The target is a DUF6898 domain-containing protein from Rhodospirillaceae, possibly just one domain of it. The site combines a stretch of beta strand with nearby helices.

Target sequence: MARHQDPQPDTVLFEFVYQGAFVRVSAIDPQTNTEVRMVGDPNLSRESLKAAALRKLIWVMRRDGKLR

The binder is a nanobody, numbered sequentially along its chain, and starts as: QVQLVESGGGLVQAGGSLRLSCAASGRTSRLLQSGWFRQAPGKEREFVAAITRIGGRTYYADSVKGRFTISRDNAKNTVYLQMNSLKPEDTAVYYCAASREADSLYYKPSRYKYWGQGTQVTVSS

Folding the sequences together gives this model.
């Protein structure tokens, strides 16, 4: 199984779906097709939401043995 | 960095057609959402159309549905707005916009990081 470096913010694909009281944030690593989703506070900055989603993505990728 | 350059604007009679182009250059590989906005003198910039890379979904303002079509040529890094059945109220400066992120609030200008300089469209009666 190939192992990769930690995904960088500028290589991760993000999607934001605003649903009133919350925002669903998706982060996708295009190299491994790993996708995570989280619920965030729609009043937080875009950068804060991306940072939280990226941390979850890294956690999942490490759990799944995809990172060095 | 990403640069966007609009072209294709001009003067056209009501009922006519124009096709706007938005050529993207620079680091374009992660542009996930593109849009067209327009601004008439004395008015706020308003949403016209958007297209997403994921799913190729298209969205239109109610005032242009059925008359305008947004499309994308990935090989040329160019987004198009085909404008048919033009009306005097379509007169505005048209701006191309792009984002590295997909956003369900595609109609808000604040959700786009990159902007072109604008191209004038004038529709005479």
């Amino acid at each position: 199984m190939a192992r990769h470096q930690d995904p960088q913010p500028d290589t991760v694909l993000f999607e934001f779906v605003y649903q009133g009281a919350f925002v669903r944030v998706s982060a996708i690593d295009p190299q491994t097709n790993t996708e995570v989703r989280m619920v965030g506070d729609p009043n937080l900055s875009r950068e804060s939401l991306k940072a939280a989603a990226l941390r979850k993505l890294i956690w999942v990728m490490r759990r799944d043995g995809k990172l060095r | 960095q990403v640069q966007l350059v609009e072209s294709g604007g001009g003067l056209v009679q009501a009922g006519g057609s124009l096709r706007l182009s938005c050529a993207a250059s620079g680091r374009t590989s992660r542009l996930l959402q593109s849009g067209w906005f327009r601004q008439a003198p004395g008015k706020e910039r308003e949403f016209v159309a958007a297209i997403t890379r994921i799913g190729g979904r298209t969205y239109y303002a109610d005032s242009v549905k059925g008359r305008f079509t947004i499309s994308r040529d990935n090989a040329k890094n160019t987004v198009y707005l085909q404008m048919n059945s033009l009306k005097p109220e379509d007169t505005a400066v048209y701006y191309c916009a792009a984002s590295r992120e997909a956003d369900s609030l595609y109609y808000k200008p604040s959700r786009y990081k990159y902007w072109g300089q604008g191209t004038q469209v004038t529709v005479s009666s």

On the target, the site takes in strand residues L13 to Y18 and I28, and helical residues D10, T11, R46, E47 and K50. All structures and outcomes here are computed, and none comes from an experiment. Mutations are always in the nanobody, and each design is compared with the running best.

The first design combines A102H and D103V in CDR3, and the predicted effect is negative. Neither it nor the starting nanobody has a reliable pose, so contacts cannot explain the difference.

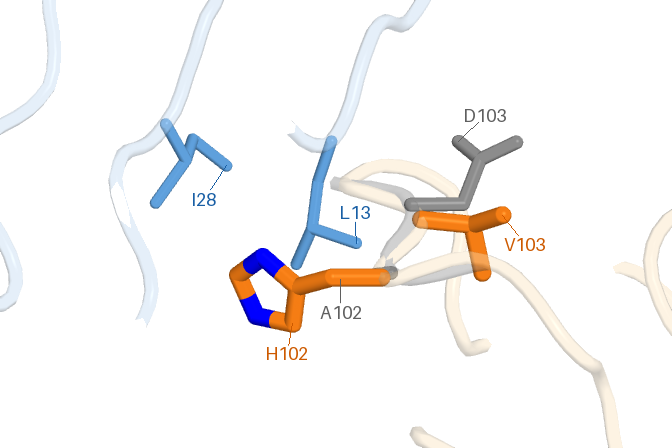
A102H and D103V near target L13 and I28, with the old binder laid onto the new pose (old side chains gray, new ones orange, target residues blue). These views use one predicted model apiece and draw its polar contacts as dashes; a bond that most other predictions lack is treated as absent in the text.

With K113D in CDR3, the modelled interface improves. A pose emerges in which D113 just grazes target R46. Replacing a positive charge with a negative one plausibly suits that arginine. This becomes the running best.

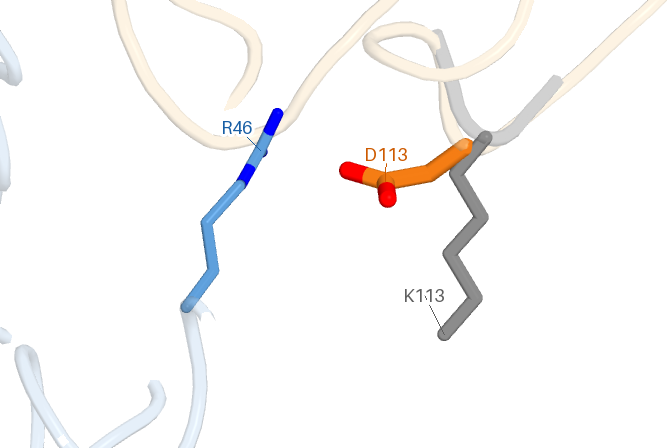
K113D beside target R46.

Lengthening that side chain with D113E has a negative predicted effect. The light contact with target R46 gives way to an uncertain pose. Since the charge is the same, reach or flexibility probably matters too. D113 stays.

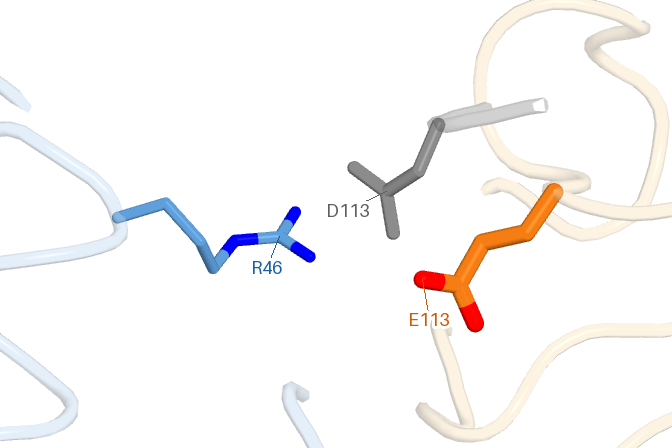
D113E beside target R46.

Pairing I54P in CDR2 with A102S leaves the modelled interface about level. Proline gives up isoleucine's faint contact with target L13. Serine, like alanine, rests against target E15 and forms backbone-to-backbone hydrogen bonds with F14 and F16. Neither mutation is kept.

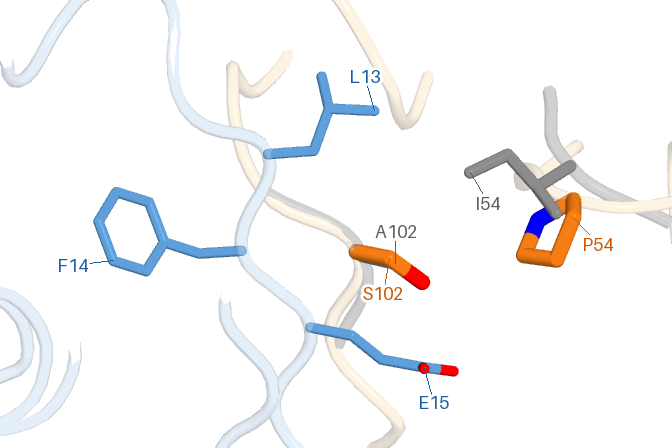
A102S and I54P with target L13, F14 and E15.

R30P in CDR1 comes together with A102D, and the modelled interface improves greatly. R30 lay against target D10 and hydrogen-bonded to its backbone, whereas proline only brushes it. D102 retains the backbone bonds but puts a negative charge near target E15, while binder D103 loses its salt bridge to target R46. These contacts hardly explain the gain, and this design cannot divide the credit. Both mutations enter the running best.

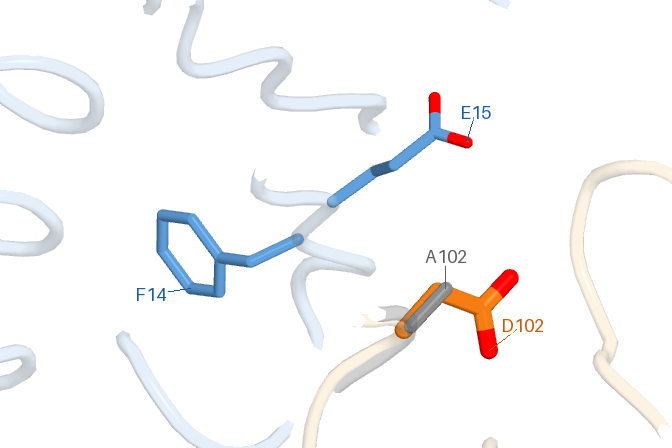
A102D with target F14 and E15.

L105I in CDR3 makes little predicted difference. Either hydrophobic side chain sits against target Y18, although binder R111 loses its hydrogen bond to that tyrosine. Leucine stays.

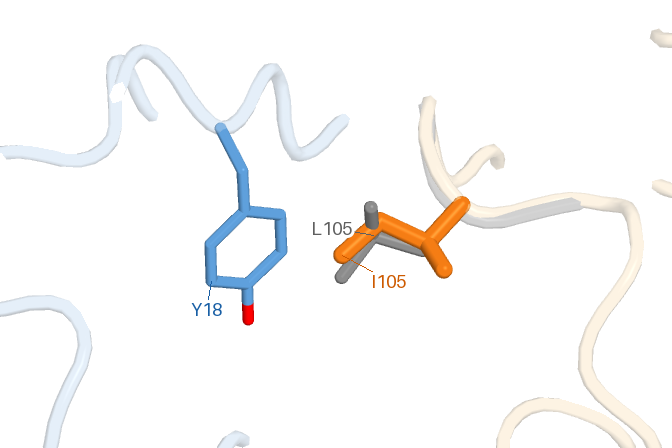
L105I against target Y18.

For I54P with D102S, the predicted effect is negative. I54 now lies against target L13 and I28, and proline loses that hydrophobic contact. S102 preserves the backbone bonds, but binder R111 loses hydrogen bonds to target Y18 and R46. Either mutation could be responsible, and both are dropped.

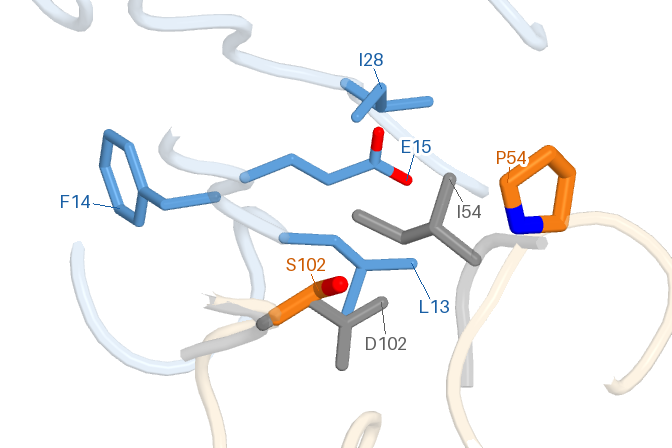
D102S and I54P with target L13, F14, E15 and I28.

With S99F in CDR3, the modelled interface deteriorates sharply. Serine's hydrogen bond to target R46 is replaced by a ring lying against it, and binder E101 loses its salt bridge to the same arginine. The extra bulk probably disturbs this charged patch.

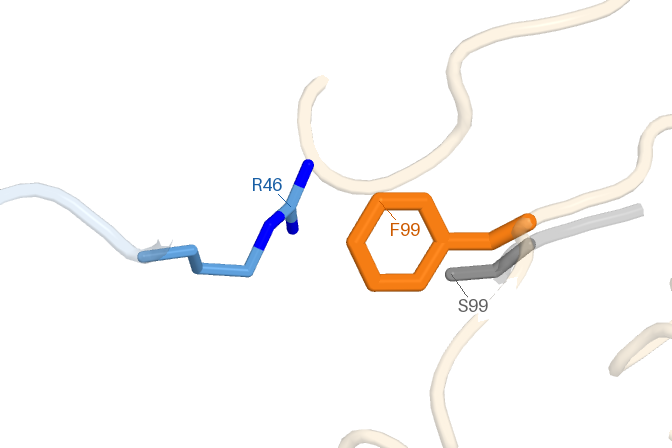
S99F beside target R46.

The CDR3 charge reversal E101K has a strongly negative predicted effect. E101 nestles against target F14, F16 and K50 and forms salt bridges with R46 and K50, despite E47 nearby. Lysine would face those positive charges with one of its own, which likely explains why no dependable pose remains.

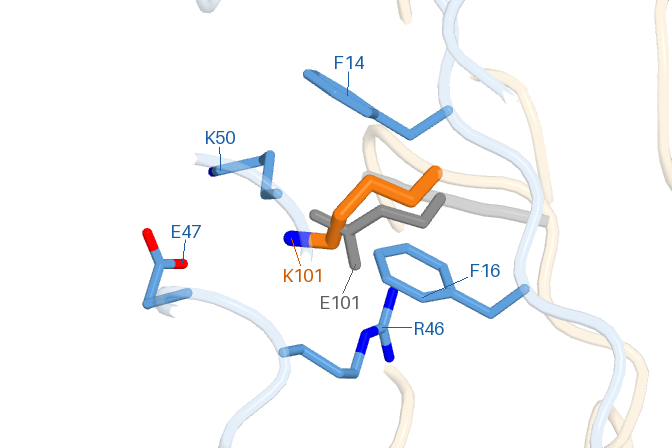
E101K among target F14, F16, R46, E47 and K50.

Combining R100E and D102A makes the modelled interface deteriorate badly. R100 sat near target K50, so an acid might look attractive there, but the pose becomes uncertain, including the backbone pairing at 102. The loss cannot be assigned to either mutation alone.

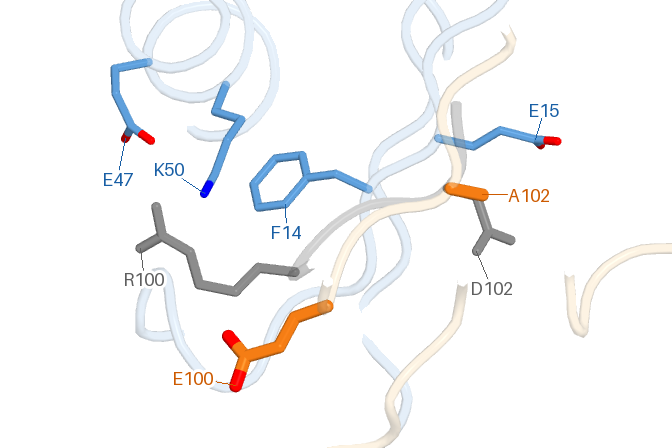
D102A and R100E with target F14, E15, E47 and K50.

S34M in CDR1 has a positive predicted effect. Neither residue makes consistent contact with the target. Elsewhere, binder R57 gains a salt bridge to target E15, and binder S99 loses its hydrogen bond to R46. Methionine may act indirectly, through the nanobody's own packing, and it joins the running best.

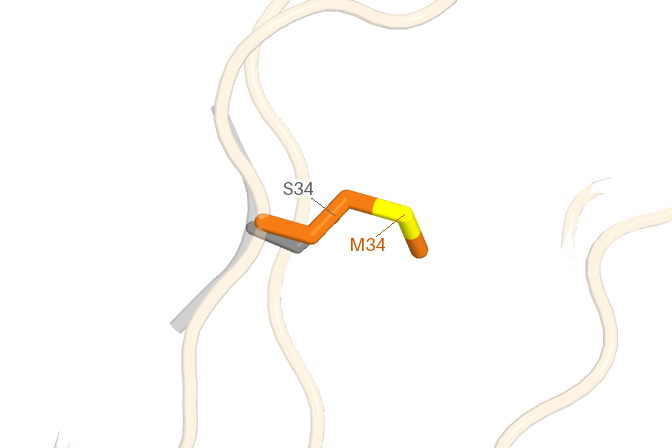
S34M, with no target residue close enough to be drawn.

D102Y with D103I gives a large negative predicted effect. D102 paired with the target strand and D103 leaned on target F16, but the new design has no trustworthy pose. Two larger, uncharged side chains may be more than this part of the loop can accommodate.

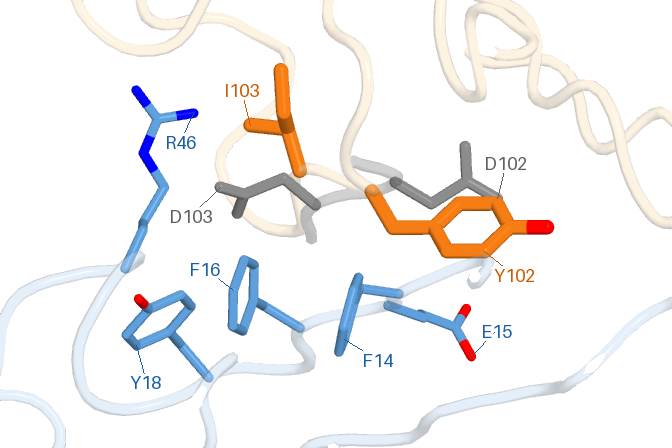
D102Y and D103I laid onto the earlier design's pose, with target F14, E15, F16, Y18 and R46.

When L32S and Q33M are made in CDR1, the modelled interface improves. L32 lay against target L13, while serine only skims L13 and F14. Position 33 has no stable target contact either way. Binder R53 now settles against L13, perhaps using room the leucine vacates. The pair is carried forward, with their separate contributions unknown.

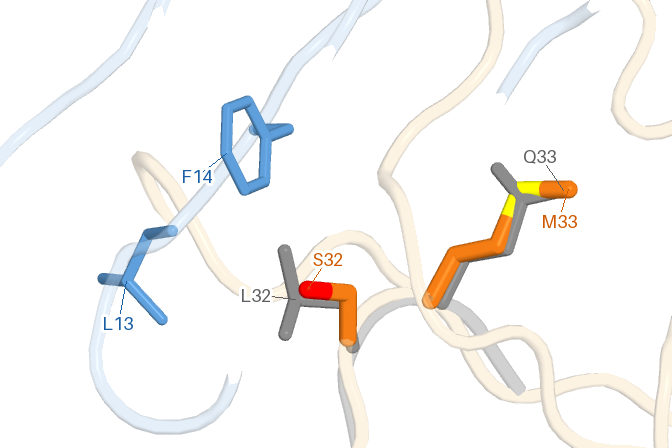
L32S and Q33M with target L13 and F14.

The predicted effect of S104V in CDR3 is strongly negative. S104 pairs backbone to backbone with target F16, touches V17 and hydrogen-bonds to the backbone of Y18. With valine, the pose is no longer reliable. The missing hydroxyl, the added branching, or both may be the cause.

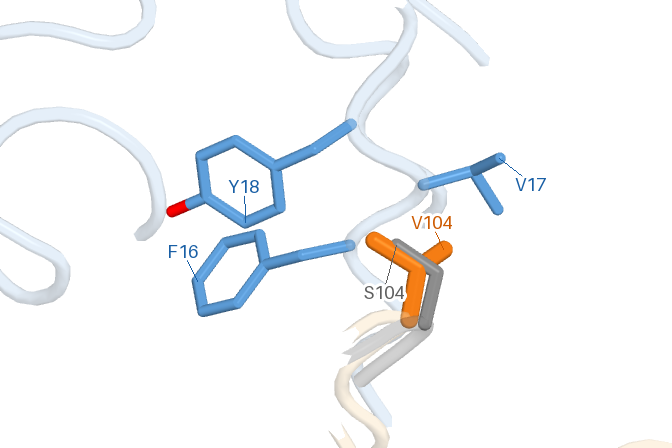
S104V laid onto the earlier design's pose, with target F16, V17 and Y18.

With D103H and S104T, the modelled interface deteriorates markedly. Histidine grazes target F16 and Y18 as aspartate did, and threonine keeps all of serine's contacts, so the contacts do not account for the result. Threonine is branched like valine, which suggests crowding, but D103H could equally be responsible.

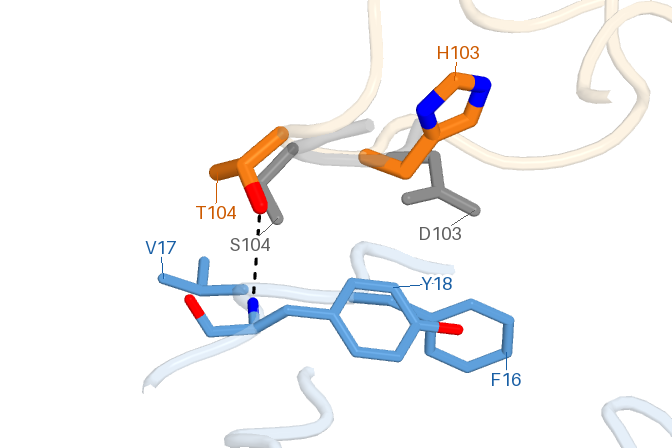
S104T and D103H with target F16, V17 and Y18.

Restoring two starting residues through D102A and D113K has a large negative predicted effect. D113 by now forms a salt bridge with target R46, which lysine cannot do. A102 keeps the backbone bonds, but binder R100 loses its salt bridge to target E47, and binder D103 pairs with R46.

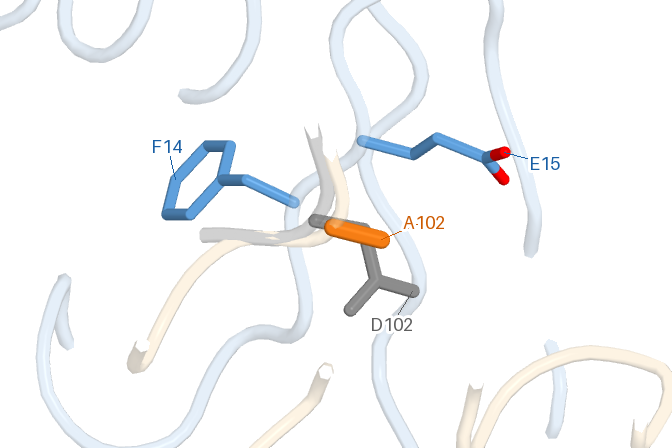
D102A with target F14 and E15.

D102A alone also makes the modelled interface deteriorate sharply, so the aspartate matters in its own right. The backbone bonds survive, and the like-charge contact with target E15 disappears. Yet binder D103 again pairs with target R46, R100 loses target E47, and R111 loses its hydrogen bond to target Y18. D102 may therefore help arrange the surrounding loop.

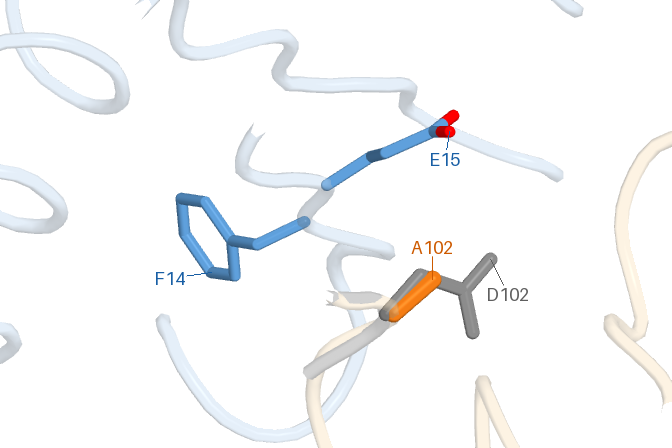
D102A on its own, with target F14 and E15.

For D102G, the predicted effect is strongly negative. Glycine keeps the backbone bonds but no longer rests on target E15, and binder D103, R100 and R111 change partners or lose them just as with alanine. This supports the inference that aspartate organizes CDR3 in a way backbone pairing alone does not.

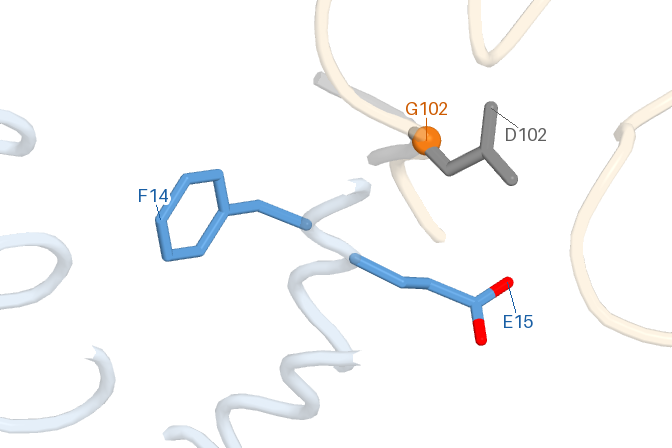
D102G with target F14 and E15.

The overall best is the design that added L32S and Q33M, on top of K113D, R30P, A102D and S34M. Its modelled interface is confident and greatly improved over the start.

Final sequence: QVQLVESGGGLVQAGGSLRLSCAASGRTSPLSMMGWFRQAPGKEREFVAAITRIGGRTYYADSVKGRFTISRDNAKNTVYLQMNSLKPEDTAVYYCAASREDDSLYYKPSRYDYWGQGTQVTVSS

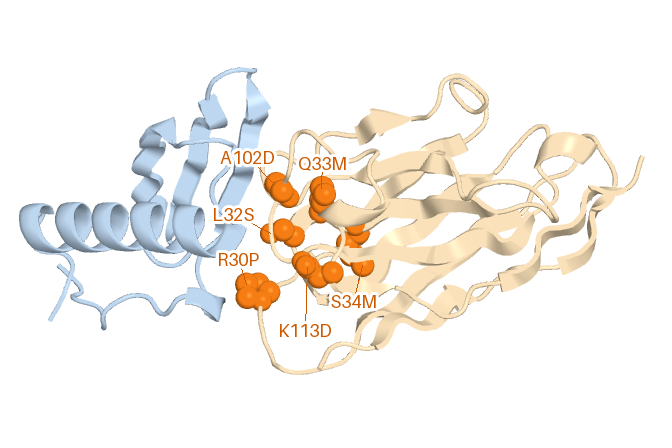
The final complex, with the target pale blue, the binder pale orange and side chains that differ from the start as orange spheres.

The predictions favor a CDR3 that pairs with the target strand, through binder 102 against F14 and F16 and binder 104 against F16 and Y18. They prefer aspartate at 102, despite nearby target E15, and a small serine at 104. Around target R46 and K50 they favor acids, specifically glutamate at binder 101 and aspartate at 113, while binder R100 pairs with target E47.

At the edges, target Y18 takes leucine or isoleucine at binder 105, plus a hydrogen bond from R111. Binder I54 covers target L13 and I28, helped by R53 on L13, and P30 rests on target D10. The CDR1 residues S32, M33 and M34 accompany predicted gains with little direct contact.

The predictions argue against lysine at 101, glutamate at 113, phenylalanine at 99, alanine or glycine at 102, and valine at 104. Lysine at 113 also looks unfavorable. Replacing D103 fares poorly too, though it is only tried alongside other mutations.